The target is a winged helix-turn-helix transcriptional regulator.

Target sequence: MENLDDFLKITGALNDESRVKILAFLQKYGTLCVCDLQNSLQMIQSRLSRHLKILKDAGFLSVERKGVWAYYGLNENMNSHCKNALNEIQNIKLNLPELNRITQKEKCF

Starting nanobody, numbered sequentially along the chain: QVQLQESGGGLVMTGGSLRLSCAVSGRTSSLKSMAWFRQAPGKEREFVSGMNLKFGFTYSADSVKDRFTISRDKTKNTVYLQMNSLKPEDTAVYYCAAGLRDGAELTEEEQRSAYWGQGTQVTVSS

Predicted complex (target, then binder):
């Protein structure tokens, strides 16, 4: 099930304020295209892409591509350690921005 | 189709409690979230509390999160809103909604594609 490397990857992914906020944001608003995440979180693309990759590689997120657009959501097959971490995160009082979708929503499909 | 039926509304004194129920029937396999909304006279409908059905994560509006709790009975396909420490400001028609997206909060856009019940009146008197 889980070995030391998997445990360290998961805990390392959680050891960042921005990544915890991304997880909480996706808990609140559900699966989103990367453009809506970027617009809402006011984060430069390269930083957001690295955070999303770290979270995905740790097992928290899944990605689906529709054309050129990537949609990120919570991984339905996440292991129990990831799920327990998300249960803890939902109880943390975080200062999350409002969802701010881009004006050209068609480009996110 | 999906049908939603609210119950449990009524008149209650300030400080009292009510539990609303929302029975869900029909083709429920496409539903990913359930939520409660309310609308007071002359005001816009506002989000109260919601739940992601797959993971069970919940989210409640700040104005109610210490007093209201959303829950689900998986065996009865019923979602509840436990309302404690009720205030006159909580007087509204309460609506159950079922959404097709996986967020715990239904956004305004998602509300337009959601299934809605007919509502149940909650009146809090002093």
């Amino acid at each position: 099930m889980e070995n030391l490397d998997d445990f360290l990857k998961i805990t390392g992914a959680l050891n960042d304020e921005s990544r915890v906020k991304i997880l909480a944001f996706l808990q609140k608003y559900g699966t989103l295209c990367v453009c809506d995440l970027q617009n809402s979180l006011q984060m430069i693309q390269s930083r957001l892409s690295r955070h999303l990759k770290i979270l995905k590689d740790a097992g928290f997120l899944s990605v689906e591509r529709k054309g050129v657009w990537a949609y990120y959501g919570l991984n339905e097959n996440m292991n129990s350690h990831c799920k327990n971490a998300l249960n803890e995160i939902q109880n943390i009082k975080l200062n999350l921005p409002e969802l701010n979708r881009i004006t050209q929503k068609e480009k996110c499909f | 189709q999906v049908q939603l039926q609210e119950s449990g509304g009524g008149l209650v004194m300030t400080g009292g409690s009510l539990r609303l129920s929302c029975a869900v029937s029909g083709r429920t396999s496409s539903l990913k979230s359930m939520a409660w909304f309310r609308q007071a006279p002359g005001k816009e409908r506002e989000f109260v509390s919601g739940m992601n059905l797959k993971f069970g994560f919940t989210y409640s509006a700040d104005s109610v999160k210490d007093r209201f709790t959303i829950s689900r009975d998986k065996t009865k396909n019923t979602v509840y809103l436990q309302m404690n420490s009720l205030k006159p400001e909580d007087t509204a028609v309460y609506y159950c909604a079922a959404g097709l997206r996986d967020g715990a909060e239904l956004t305004e856009e998602e509300q337009r594609s959601a299934y809605w019940g007919q509502g149940t009146q909650v009146t809090v008197s002093s």

All structures and effects below come from computer prediction, and none has been confirmed by experiment.

## Trial 1: G103->V

Introducing G103->V brought a large decline in predicted binding. This CDR3 glycine had only grazed target Q27, K28, Y29 and G30, where a helix gives way to a loop. With valine, the binder could not be placed reliably. A branched, purely hydrophobic side chain may have suited that spot poorly, but there were no contacts to confirm it.

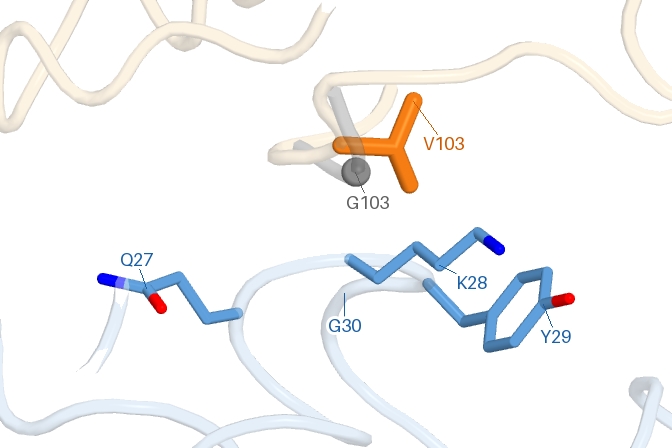
G103->V beside target Q27, K28, Y29 and G30, with the old side chain in gray, the new in orange and target residues in blue. Each close-up shows one of several predicted models, with close polar atoms joined by dashes; some don't hold up in repeat predictions, and the text doesn't count them.

## Trial 2: F57->L and D102->E

Introduced together, F57->L and D102->E gave a lower predicted affinity. In CDR2, F57 had rested against target Q27, L74, L86, N87 and Q90. In CDR3, D102 had touched target G30 and hydrogen-bonded to T31, including its backbone. The variant traded a ring for a smaller aliphatic group and lengthened an acid. Its pose was uncertain, and either change could have been responsible.

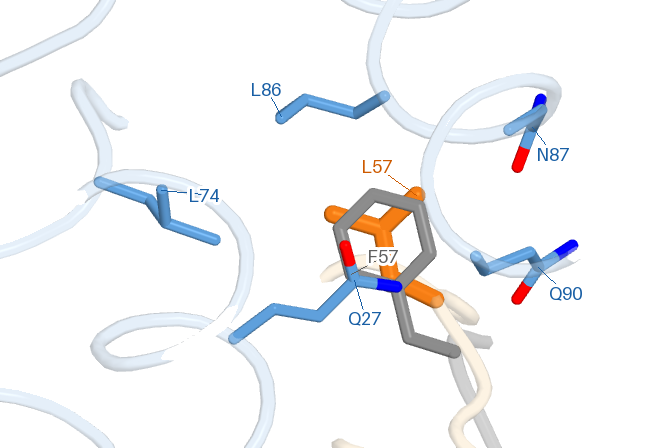
F57->L with target Q27, L74, L86, N87 and Q90.

## Trial 3: D102->V

The predicted effect of D102->V on binding was strongly unfavorable. No dependable pose emerged. Valine has no side-chain group that can accept a hydrogen bond, so losing the aspartate's polar hold on target T31 was a plausible cause.

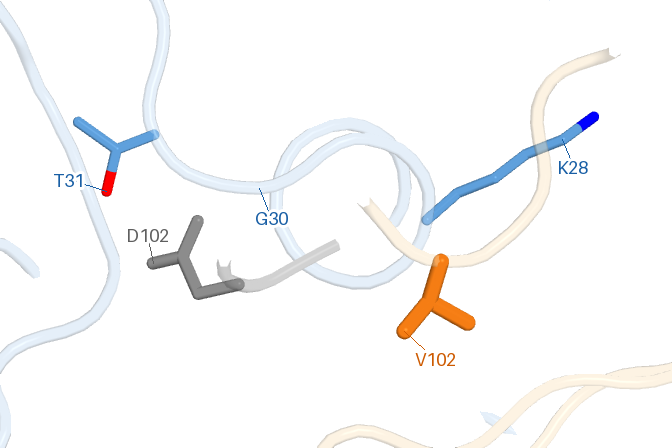
D102->V laid onto the earlier design's pose, near target K28, G30 and T31.

## Trial 4: K54->F and T107->D

Following K54->F and T107->D, the binder was predicted to bind more tightly, and it became the incumbent. In CDR2, F54 lay against target E76 just as the lysine had. In CDR3, T107 had touched target Y29, whereas D107 contacted L99 and formed a salt bridge with target R101. Binder D102 also settled against T31, while binder A104 lost its backbone hydrogen bond to Q27.

An extra acid beside the target's arginine was an appealing explanation, but the phenylalanine could also have contributed.

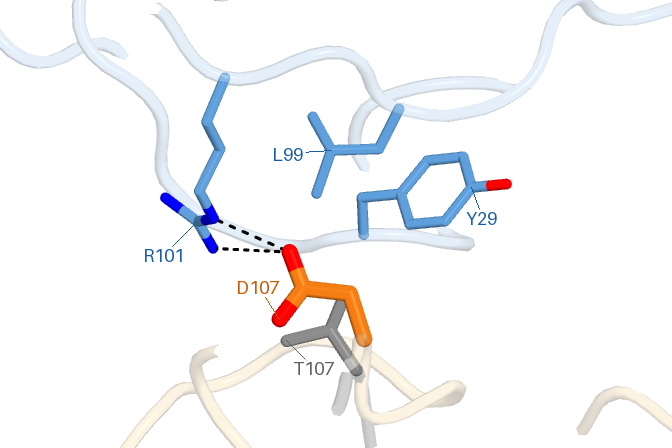
T107->D with target Y29, L99 and R101.

## Trial 5: F54->P

Introducing F54->P reduced predicted binding. Proline still touched target E76, and binder K32 gained a salt bridge to that glutamate, but binder D102 no longer lay against T31. Proline offers less surface than phenylalanine and restricts the backbone, and either property may have outweighed the new charge pair.

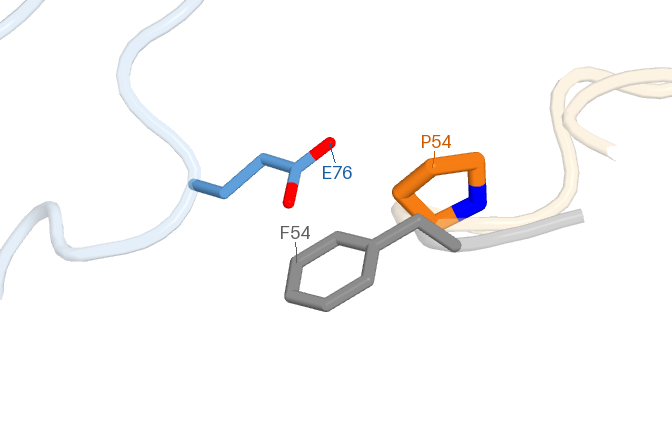
F54->P next to target E76.

## Trial 6: D102->E and E105->D

With D102->E and E105->D in the binder, predicted affinity was severely compromised. D102 had held the target's G30 and T31. E105, also in CDR3, had met target K28 through a backbone hydrogen bond, side-chain packing and a salt bridge. Both changes preserved charge, yet the complex could not be modelled with confidence. That suggested reach and geometry mattered at one or both positions.

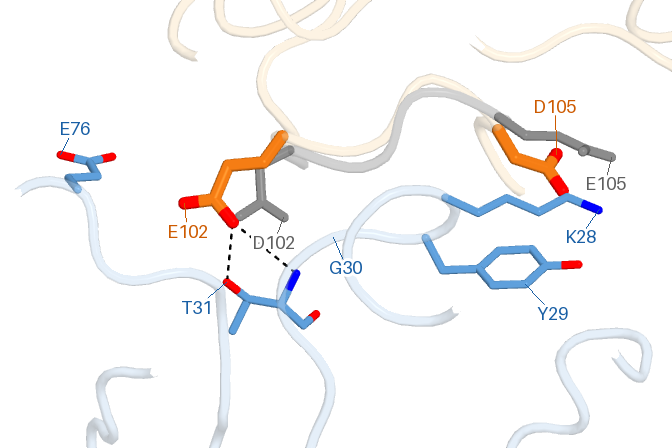
D102->E and E105->D with target K28, Y29, G30, T31 and E76.

## Trial 7: F57->K

The computed effect of F57->K on binding was very unfavorable. In the incumbent, the ring covered target L74 and L86 along with Q27 and Q90, and the lysine variant had no reliable pose. A flexible, charged side chain was probably a poor substitute on a patch containing leucines, where it would give up water without an obvious acidic partner.

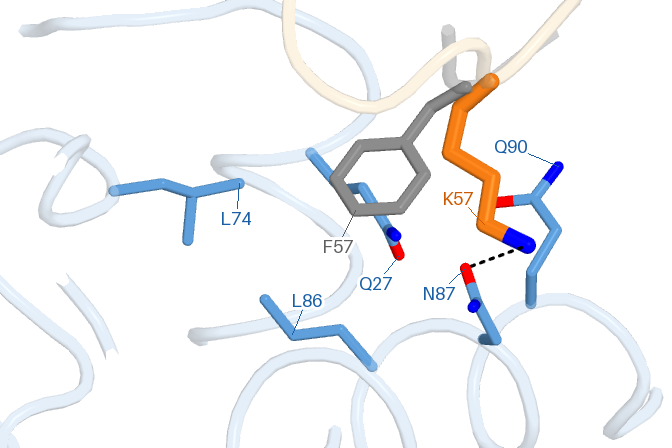
F57->K with target Q27, L74, L86, N87 and Q90.

## Trial 8: E105->Y

After E105->Y, the binder was expected to bind much more tightly, and this design took over as the incumbent. Tyrosine gave up the salt bridge to target K28 but kept the backbone hydrogen bond and the packing there, and it extended onto target Y29. Binder A104 recovered its backbone bond to Q27, while binder D107 slipped off L99.

The likely lesson was that this end of the target helix rewarded coverage more than charge pairing. A ring can lie along both a lysine's aliphatic stem and a neighboring aromatic, whereas an exposed salt bridge competes with water.

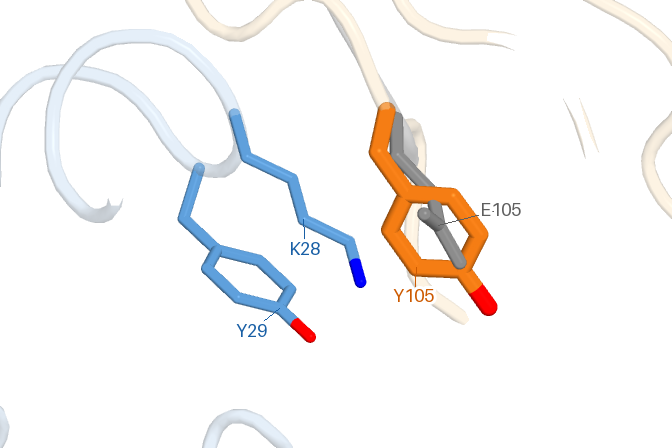
E105->Y with target K28 and Y29.

## Trial 9: G103->T

Introducing G103->T produced no real shift in predicted binding, so the incumbent stayed. Where glycine had made only glancing contact, threonine hydrogen-bonded to the backbone of target K28 and leaned on Y29. Binder R101 gained bonds to the backbone of target Y29 and T31, but binder A104 lost its bond to Q27.

Gains and losses apparently balanced. Threonine is about the size of valine, so bulk alone could not explain trial 1. The hydroxyl may have helped, although the surrounding design had also changed since then.

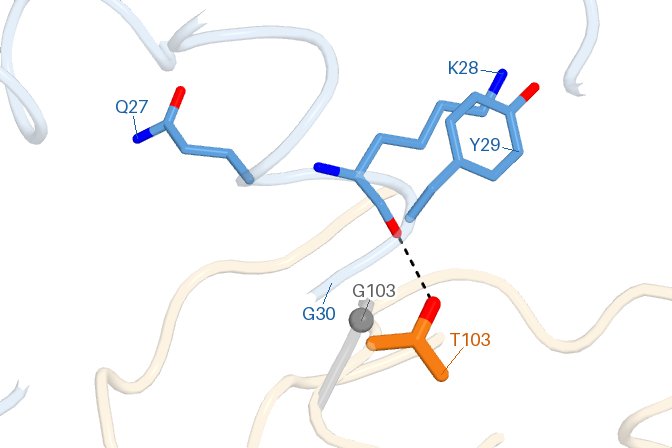
G103->T with target Q27, K28, Y29 and G30.

## Trial 10: R101->W and A104->E

Placed in CDR3, R101->W and A104->E gave a sharply reduced predicted affinity. Binder R101 had sat near the like charge of target R101. Tryptophan removed that repulsion but found no lasting contact. E104 kept the alanine's backbone bond to target K28 and lost the one to Q27.

Elsewhere, binder Y105 lost its backbone bond to K28, binder F57 left N87, and binder Y59 traded its hydrogen bond to K28 for one to the Q27 backbone. The pair seemed to disturb the fit around the helix end, though the blame could not be divided.

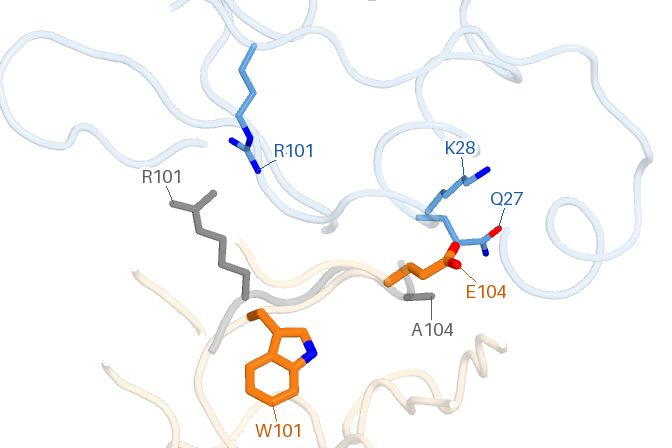
A104->E and R101->W with target Q27, K28 and R101.

## Trial 11: Y105->P

For Y105->P, the predicted effect on binding was unfavorable. Proline still lay against target K28 and Y29, but it has no backbone NH, and the main-chain hydrogen bond to K28 disappeared. Binder A104's bond to Q27 and Y59's bond to K28 went too, as did binder E109's packing against target R101. Y59 picked up contact with Q27. Touching the same residues was apparently insufficient without the ring and the backbone pairing.

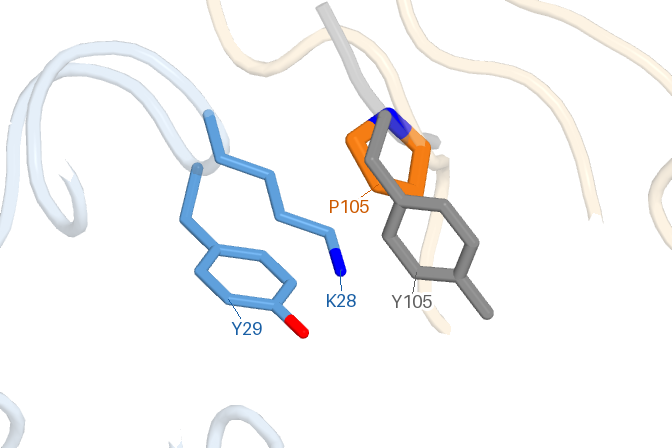
Y105->P with target K28 and Y29.

## Trial 12: D102->E

Following D102->E on its own, the binder was predicted to hold the target less tightly. Glutamate kept a hydrogen bond to target T31 but lost the bond to its backbone and the contact with G30. It also came near the negative charge of target E76. The extra methylene seemed to carry the carboxylate past its best position, which may have contributed to the declines in trials 2 and 6.

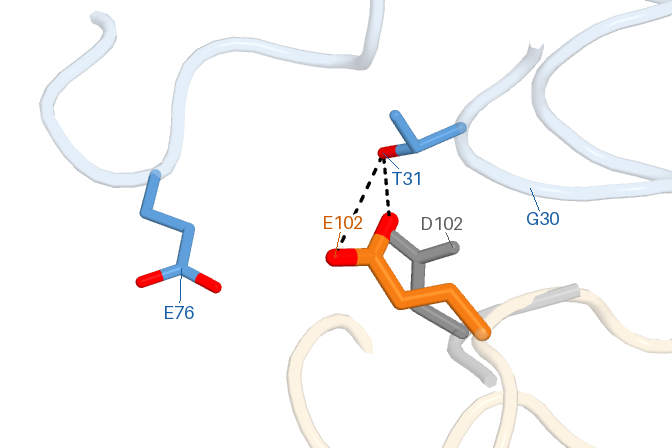
D102->E with target G30, T31 and E76.

## Trial 13: F57->V

Introducing F57->V led to a decline in modelled binding. Phenylalanine had spanned target Q27, L74, L86 and N87, while valine touched only Q27 and Q90. Being hydrophobic was apparently not enough: the side chain also needed to reach the leucines, one on a strand and the other on a helix.

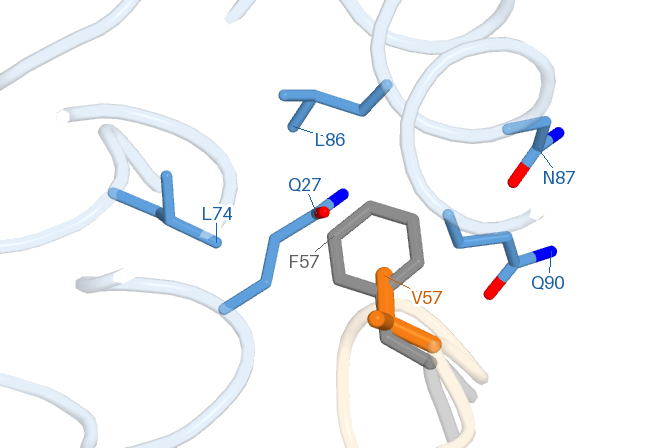
F57->V with target Q27, L74, L86, N87 and Q90.

## Trial 14: F57->G and R101->I

Put into the binder together, F57->G and R101->I weakened the predicted affinity. Glycine left the leucine patch uncovered and only brushed target Q90. Isoleucine removed the binder's positive charge near target R101 but merely skimmed Y29, G30 and T31. Losing the ring fitted the earlier results at position 57, although the isoleucine's own effect remained unknown.

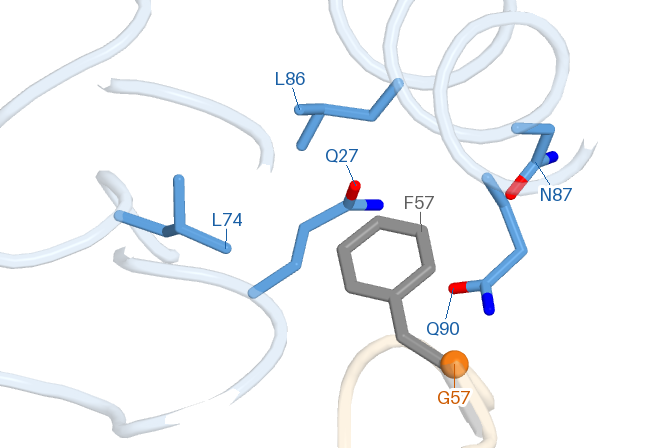
F57->G with target Q27, L74, L86, N87 and Q90.

## Trial 15: G103->H

The predicted effect of G103->H on binding was heavily unfavorable. Histidine lay against target Y29, which glycine had hardly touched. Binder R101 gained a bond to the T31 backbone, and binder A104 lost its bond to Q27.

Similar shifts had accompanied threonine at no net cost, so the contacts did not explain the size of the drop. Histidine did lack threonine's bond to the K28 backbone, and its ring may have been harder to accommodate.

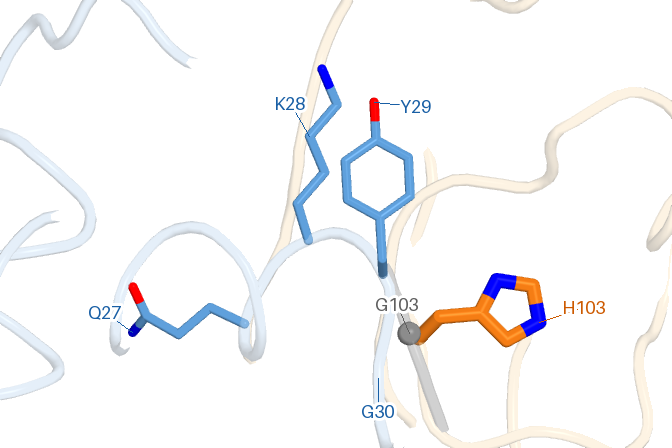
G103->H with target Q27, K28, Y29 and G30.

## Trial 16: F57->Y and G103->A

After F57->Y and G103->A, the binder was expected to bind about as tightly as the incumbent, which stayed in place. Y57 preserved the ring's contacts with target Q27, L74 and L86, and touched Q90 instead of N87. A103 added contact with target Y29. As with threonine, binder R101 bonded to the backbone of Y29 and T31 while binder A104 lost its bond to Q27.

Another aromatic at 57 and a minimal side chain at 103 both looked tolerable, though opposing effects could have canceled.

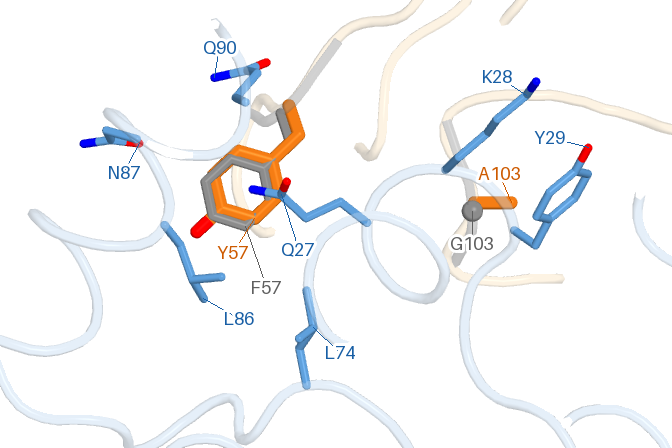
F57->Y and G103->A with target Q27, K28, Y29, L74, L86, N87 and Q90.

## Trial 17: F57->V and T58->S

Introducing F57->V and T58->S lowered predicted binding. Valine again reached target Q27 and Q90 while missing L74 and L86. S58 retained the threonine's hydrogen bond to Q90, which ran through the binder's backbone and so needed no particular side chain. The result resembled F57->V alone, with no sign that serine rescued it.

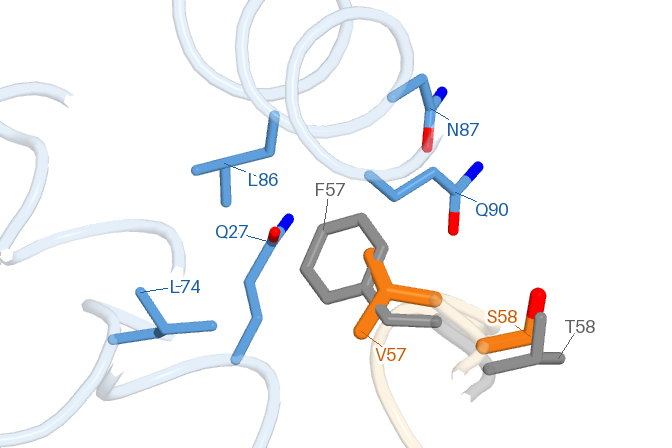
F57->V and T58->S with target Q27, L74, L86, N87 and Q90.

## Trial 18: R101->N and E110->D

Introduced into CDR3, R101->N and E110->D improved the predicted affinity, making this the new incumbent. Asparagine removed the binder's like charge near target R101, nestled against G30 and T31, and hydrogen-bonded to the backbone of Y29 and T31. D110 formed a salt bridge with target R101, which E110 had by then been only grazing. Binder D107 regained contact with L99, although binder D102 now sat near the like charge of E76.

A short, neutral amide is well suited to exposed backbone, and an acid to arginine. Both changes made chemical sense, but neither was tested alone.

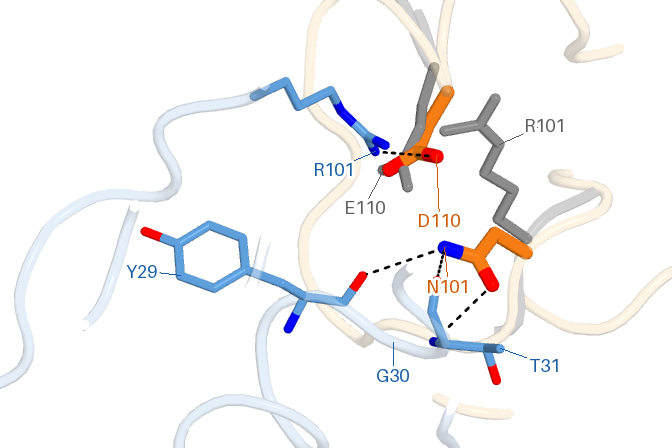
R101->N and E110->D with target Y29, G30, T31 and R101.

## Trial 19: D102->G and D110->Y

The combined effect of D102->G and D110->Y on predicted binding was strongly unfavorable. No trustworthy pose was found, and the incumbent stood. Glycine removed the carboxylate at target T31, and tyrosine removed an acid paired with target R101. Any relief of repulsion from target E76 apparently did not compensate, though the two changes could not be judged separately.

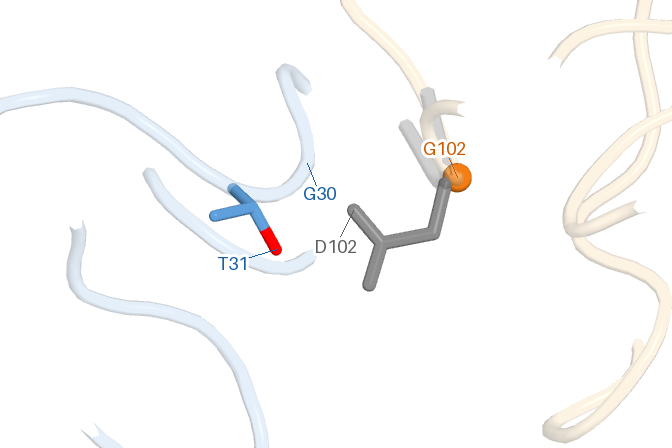
D102->G with target G30 and T31.

## What the predictions favor

The best design came from trial 18 and carried K54->F, R101->N, E105->Y, T107->D and E110->D. Its interface was modelled with confidence, and its predicted binding was far better than that of the starting nanobody.

Final sequence: QVQLQESGGGLVMTGGSLRLSCAVSGRTSSLKSMAWFRQAPGKEREFVSGMNLFFGFTYSADSVKDRFTISRDKTKNTVYLQMNSLKPEDTAVYYCAAGLNDGAYLDEEDQRSAYWGQGTQVTVSS

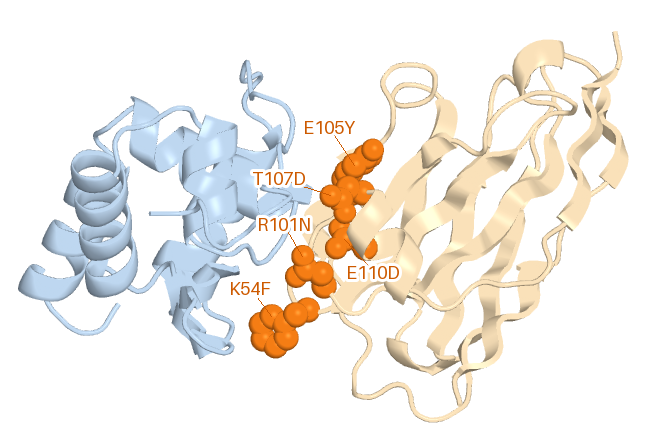
The final complex, with the target in pale blue, the binder in pale orange and side chains that differ from the start as orange spheres.

In CDR2, the predictions favored an aromatic ring at binder position 57, large enough to reach target L74 and L86. Binder F54 lay against target E76, and F55 covered L74, E76, M78 and K83. T58 bonded to target Q90 through its backbone, and Y59 engaged K28. F55 and Y59 were never varied, so their requirements remained untested.

In CDR3, the predictions favored backbone pairing from binder positions 104 and 105 to target Q27 and K28, with a tyrosine at 105 covering K28 and Y29. That tyrosine was the only change shown to help on its own. Target G30 and T31 were best served by short polar side chains: aspartate at binder 102 and, on evidence from a paired change, asparagine at binder 101. Target R101 was met by the binder's acidic D107, E109 and D110. Glycine at binder 103 was sufficient, with threonine and probably alanine tolerated.

The predictions argued against small or charged residues at binder 57, proline at 54 or 105, valine or histidine at 103, and any of the replacements tried for D102, even glutamate.